Reading side-chain replacements in a minibinder

The target is the cellobiose-specific IIA component of the PTS system from Bacillota.

Target sequence: MENEIFEIISHGGNARAYAFEAVKKAQEGNIKEAEELLVKAQEELDIAHNTQTKLIQAEINGENLQMNLLMVHAQDHLMTAISEKNLIEQIVNLCKKLEEKK

Starting minibinder sequence: SELEEIKKEAKKLRKIAEQFIKNIERKIEALKELAEEIDRELDPDLAEEIPSPEEEEELKMVRFLAGEFIEEEYQKKEEFNELKSILEKIEAL

Modelled complex:
Amino acid sequence: MENEIFEIISHGGNARAYAFEAVKKAQEGNIKEAEELLVKAQEELDIAHNTQTKLIQAEINGENLQMNLLMVHAQDHLMTAISEKNLIEQIVNLCKKLEEKK
Amino acid sequence: SELEEIKKEAKKLRKIAEQFIKNIERKIEALKELAEEIDRELDPDLAEEIPSPEEEEELKMVRFLAGEFIEEEYQKKEEFNELKSILEKIEAL
């Protein structure tokens, strides 16, 4: 269980890193590479989501304060990573439109 | 114009980024309040009850996690601030 919680956090973090690299590539005009990085970001989010689903189905309830804090943080971390990736995807789309005007 | 539409959308996305920043700031404050509460429970001059050794170990671990999570939230805040800056540049075109 603790390993799965850290897996959620790790894959969520990987997704944020790929998304942030994507926006940097889009700012440089490298739209194709940005879109490829967004695909990688989504793959990491899918892994984290599948792990989260397994933990929810295991009905993890905290008798352990440390585990409750970790689970709440991991879920929040994943949800913000999803939101951040979606926002970045919209920014990449704007960069794509700007590049097409060149 | 298409540029005007792009700038309008960038403004919309910037406001969304600002809302995420506000939410992150609220999370940081909550984690700091938790950390302060734990610090009071571990301080023999302030604690209402002396924790058992097992309780003390758990409190120290939760205190450590709170600190690590605060640092992660600051990193997320910096990322959203950078996204906000990118959008501001688009708005200024």

Binding was never measured, and every structure and outcome here is a model's prediction.

What happens with Glu79→His, in the binder's second helix? Predicted binding is essentially unchanged, and the starting design remains the running best. Histidine still rests against target Phe20, giving up both a salt bridge to target Arg16 and an approach to the like-charged target Glu84. The lost attraction and the relieved repulsion may cancel.

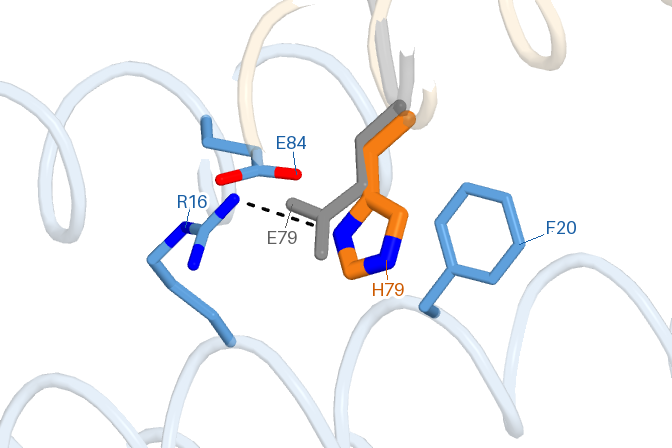
Glu79→His is shown with the old side chain in gray, the new one in orange, and target Arg16, Phe20 and Glu84 in blue. Dashes in these pictures mark polar contacts in a single prediction; the text counts only contacts that most of the models share.

How does the shorter acid fare, in Glu79→Asp? It is level with the start by the score and is not kept. Aspartate reproduces the bridge to target Arg16, the contact with target Phe20 and the closeness to target Glu84, which suggests that side-chain length matters little here.

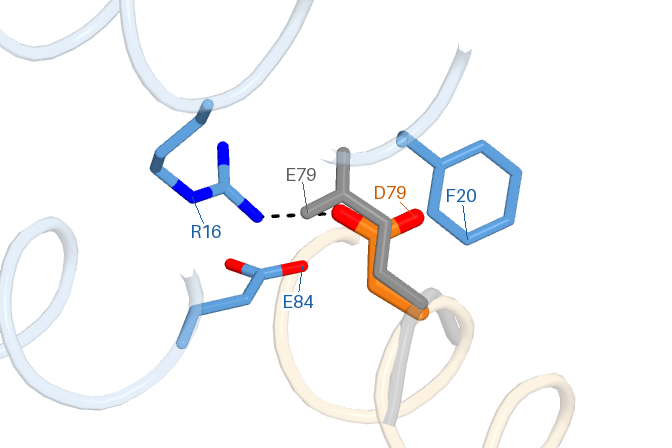
Glu79→Asp appears beside target Arg16, Phe20 and Glu84.

What does Ile86→His do, farther along that helix? This mutant is a poorer predicted binder. Isoleucine lies against target Val23 and Gln27, whereas histidine hydrogen-bonds to Gln27 but leaves Val23. The new polar bond apparently cannot repay the lost hydrophobic contact, and isoleucine stays.

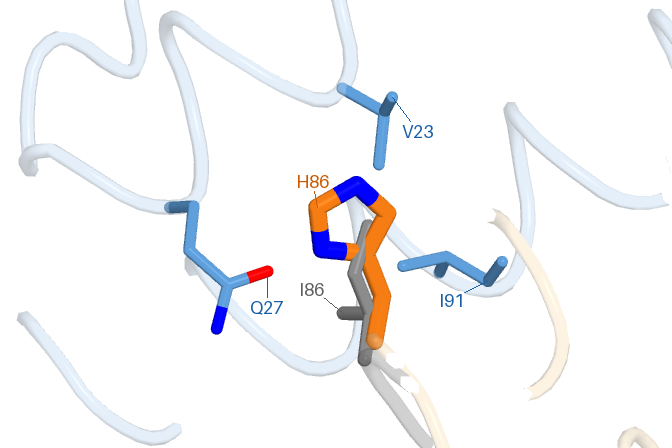
Ile86→His is drawn with target Val23, Gln27 and Ile91.

What follows from reversing a second-helix charge with Lys76→Glu? The replacement is computed to be favorable, and the mutant becomes the running best. Lysine lies against target Arg16; glutamate keeps that contact and adds target Thr80, though it also nears the like-charged target Glu84. Elsewhere, binder Phe20 and Lys27 reach target Thr80 and binder Leu31 meets target His73, while some other contacts lapse. The gain may owe more to this resettling than to charge alone.

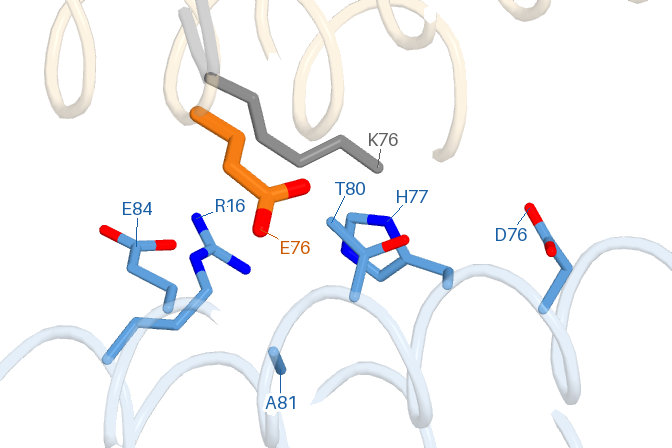
Lys76→Glu sits among target Arg16, His77, Thr80 and Glu84.

With Glu76 carried forward, what comes of Glu72→His, one turn away? The model finds it about as likely to bind, so it is not adopted. Glutamate touches target Ile9 and forms a salt bridge with target Arg16, while histidine leans on target His73 and hydrogen-bonds to it. This looks like an even exchange of partners.

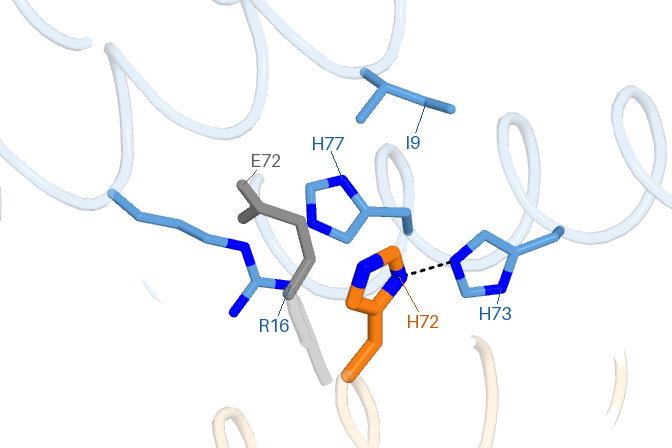
Glu72→His is shown with target Ile9, Arg16, His73 and His77.

How does the first helix respond to Ala10→Leu? The mutant is inferior by the score and is dropped. Alanine only grazes target Leu94, and leucine makes fuller contact. However, binder Leu83 loses target Ile91, and binder Phe64 and Phe69 lose target Phe6 and Ile5, respectively. Added bulk on one helix may disturb the seating of the other.

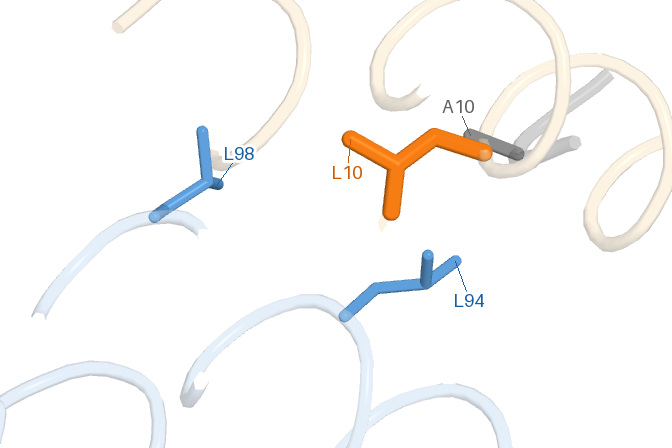
Ala10→Leu appears next to target Leu94 and Leu98.

What is the effect of Met61→Ile, early in the second helix? It is computed to be neutral, and methionine stays. Either side chain rests against target Glu2, so this contact seems indifferent to whether the nonpolar group is flexible or branched.

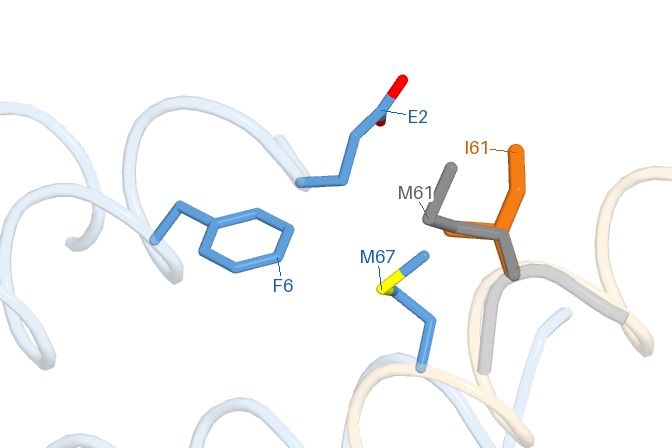
Met61→Ile is drawn with target Glu2, Phe6 and Met67.

What if a second-helix ring gives way to a flexible chain, in Phe80→Met? By the model, the mutant is less likely to bind. Phenylalanine spans target Glu84 and Leu87, but methionine keeps only Glu84. The broad ring probably covers the hydrophobic leucine better, and it is retained.

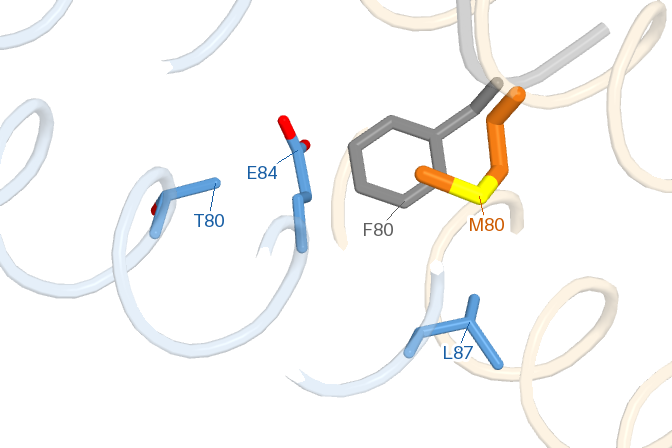
Phe80→Met is shown beside target Thr80, Glu84 and Leu87.

Where does Val62→Asn, early in the second helix, lead? It yields a better predicted binder and the new running best. Valine contacts target Gln66 and Met67, whereas asparagine lies against target Leu69 in a shifted pose. Binder Leu34 also reaches that leucine, and binder Leu13 gains target Ile91 and Leu94. Since asparagine shows no hydrogen bond to the target, the benefit may come from this wider hydrophobic packing.

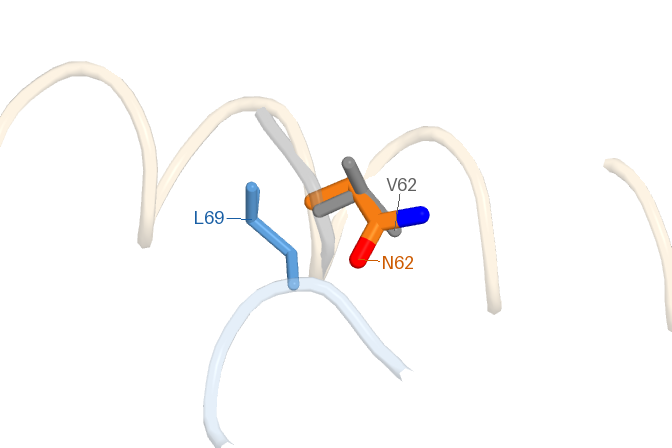
Val62→Asn is shown near target Leu69, with the old binder laid onto the new pose.

With Asn62 and Glu76 in place, what does Leu83→Asn do? The mutant is a far poorer predicted binder and is discarded. From the second helix, leucine nestles among target Phe20, Ile88 and Ile91; with asparagine, the model cannot place the binder reliably. Burying a polar amide in this oily patch is probably costly.

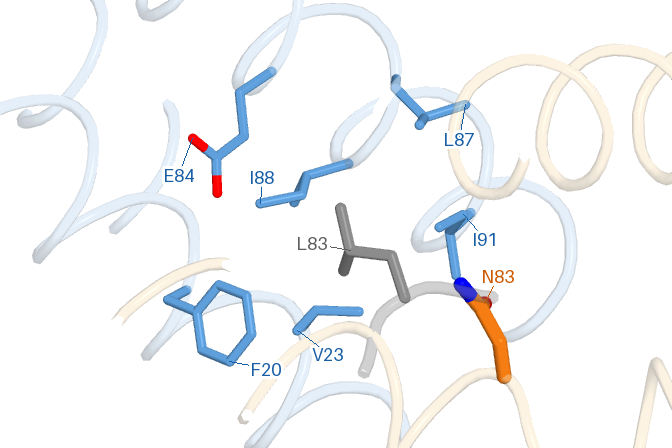
Leu83→Asn is laid onto the earlier design's pose, near target Phe20, Val23, Ile88 and Ile91.

How does Lys89→Arg, near the binder's C-terminus, compare? The two designs are comparable by the score, so lysine remains. It has no lasting partner on the target, and arginine merely brushes target Gln27. Both seem too peripheral to matter.

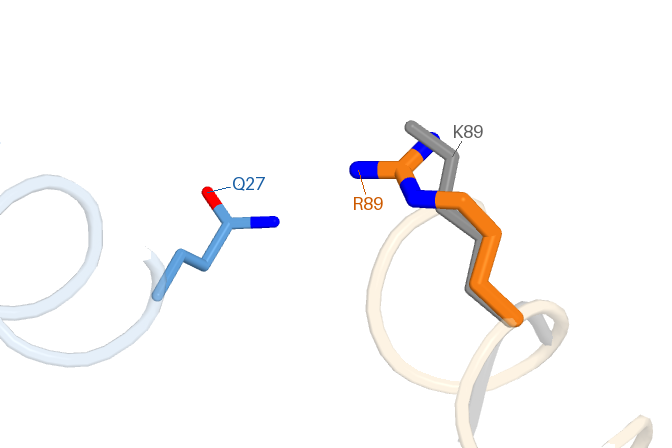
Lys89→Arg appears with target Gln27.

What happens when binder position 76 turns positive again, in Glu76→Arg? Predicted binding hardly moves, and glutamate is kept. In the running best it forms a salt bridge with target Arg16 and a hydrogen bond with target His77. Arginine forfeits both, yet lies against target Thr80 and the like-charged Arg16, while binder Glu72 takes up a bridge to Arg16. That may compensate, and it argues against a simple charge rule here.

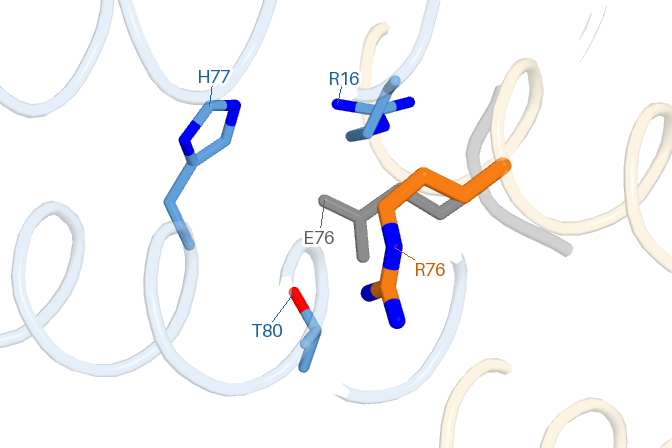
Glu76→Arg is drawn among target Arg16, His77 and Thr80.

What does an added second-helix acid, Ala66→Glu, bring? The computed effect is negligible, and the running best stands. Alanine skims target Leu69, while glutamate finds no stable partner, so its charge is probably left in solvent.

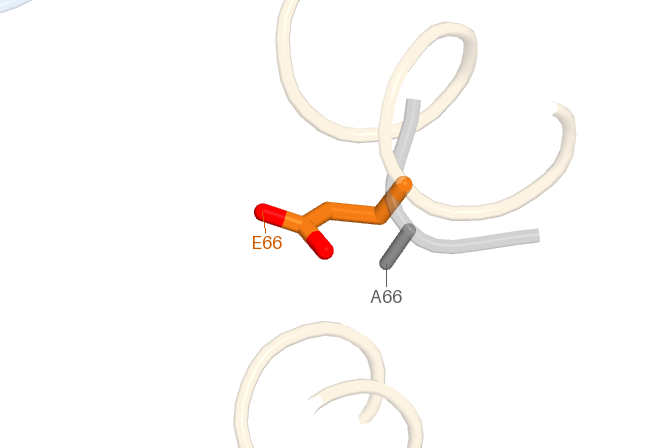
Ala66→Glu is shown with no target residue close enough to draw.

How does Phe20→Glu, in the binder's first helix, turn out? It makes an equally good predicted binder, or nearly so, and is not taken up. The ring lies on target Ser83, whereas glutamate only just reaches target Thr80 and Ser83. A ring against a small polar residue may have little to contribute.

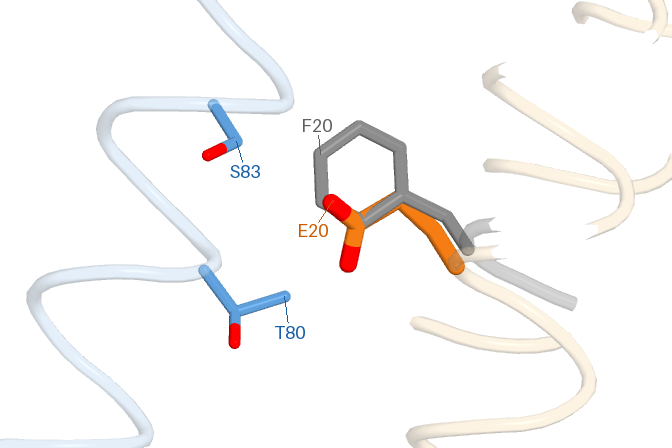
Binder Phe20→Glu appears beside target Thr80 and Ser83.

What results from Phe69→Ser, in the second helix? By the model, binding is about as likely as before, and phenylalanine stays. The ring contacts target Leu69, Leu70 and His73; serine instead hydrogen-bonds to His73, while binder Leu65 moves against target Leu69. Together these may make up for the missing ring.

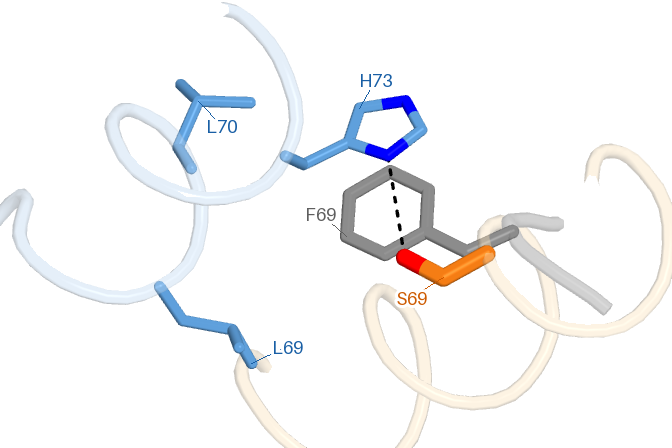
Phe69→Ser is shown with target Leu69, Leu70 and His73.

What does a larger first-helix side chain do, in Ala17→Ile? It is neither superior nor inferior by the score, and it is not kept. Alanine grazes target Leu87, and isoleucine only grazes that residue and target Ile91. Binder Ile16 and Phe20 gain target Leu87, but binder Leu13 loses target Leu87, Ile91 and Leu94, so packing seems merely redistributed.

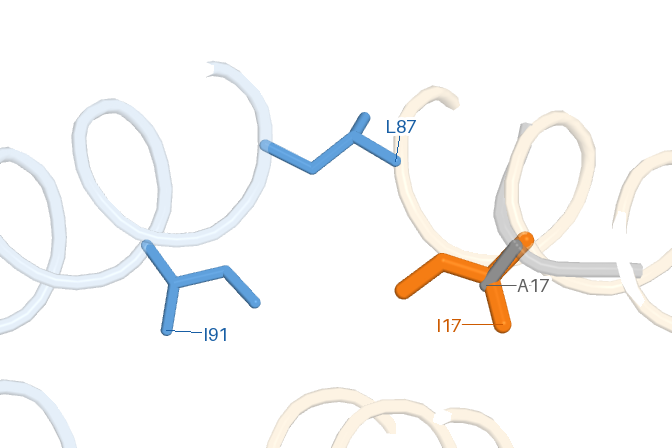
Ala17→Ile is drawn next to target Leu87 and Ile91.

The best design overall is Val62→Asn/Lys76→Glu, a far better predicted binder than the start, with a confidently modelled interface.

Final sequence: SELEEIKKEAKKLRKIAEQFIKNIERKIEALKELAEEIDRELDPDLAEEIPSPEEEEELKMNRFLAGEFIEEEYQEKEEFNELKSILEKIEAL

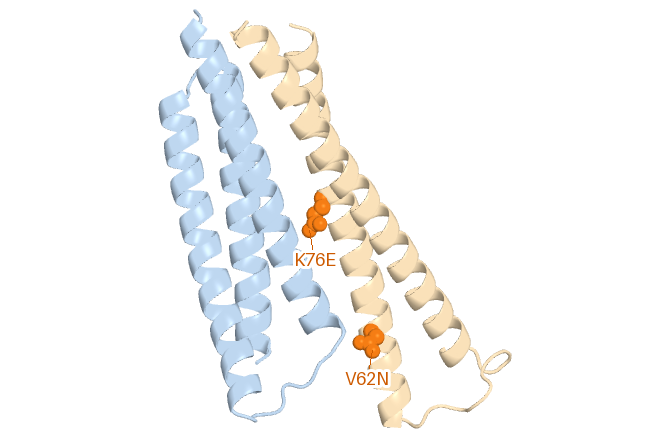
The whole final complex shows the target in pale blue and the binder in pale orange, with binder Asn62 and Glu76 as orange spheres.

The predictions favor hydrophobic side chains on the target surface formed by Phe20, Val23, Leu87, Ile88 and Ile91. On the binder, that means leucine at 83 above all, an aromatic ring at 80 and an aliphatic side chain at 86. Binder Ile6, Leu13, Leu87, Ile90 and Leu93 extend this packing toward target Leu94 and Leu98, although none was itself varied.

The predictions also favor asparagine over valine at binder position 62 and glutamate over lysine at 76, possibly through how the helices settle, with arginine doing about as well at 76 once Asn62 is present. Binder positions 20, 61, 69, 72 and 79 touch the target but tolerate the replacements tried. The changes to avoid, by the model, are polar side chains at 83 and 86, loss of the ring at 80, and added bulk at 10.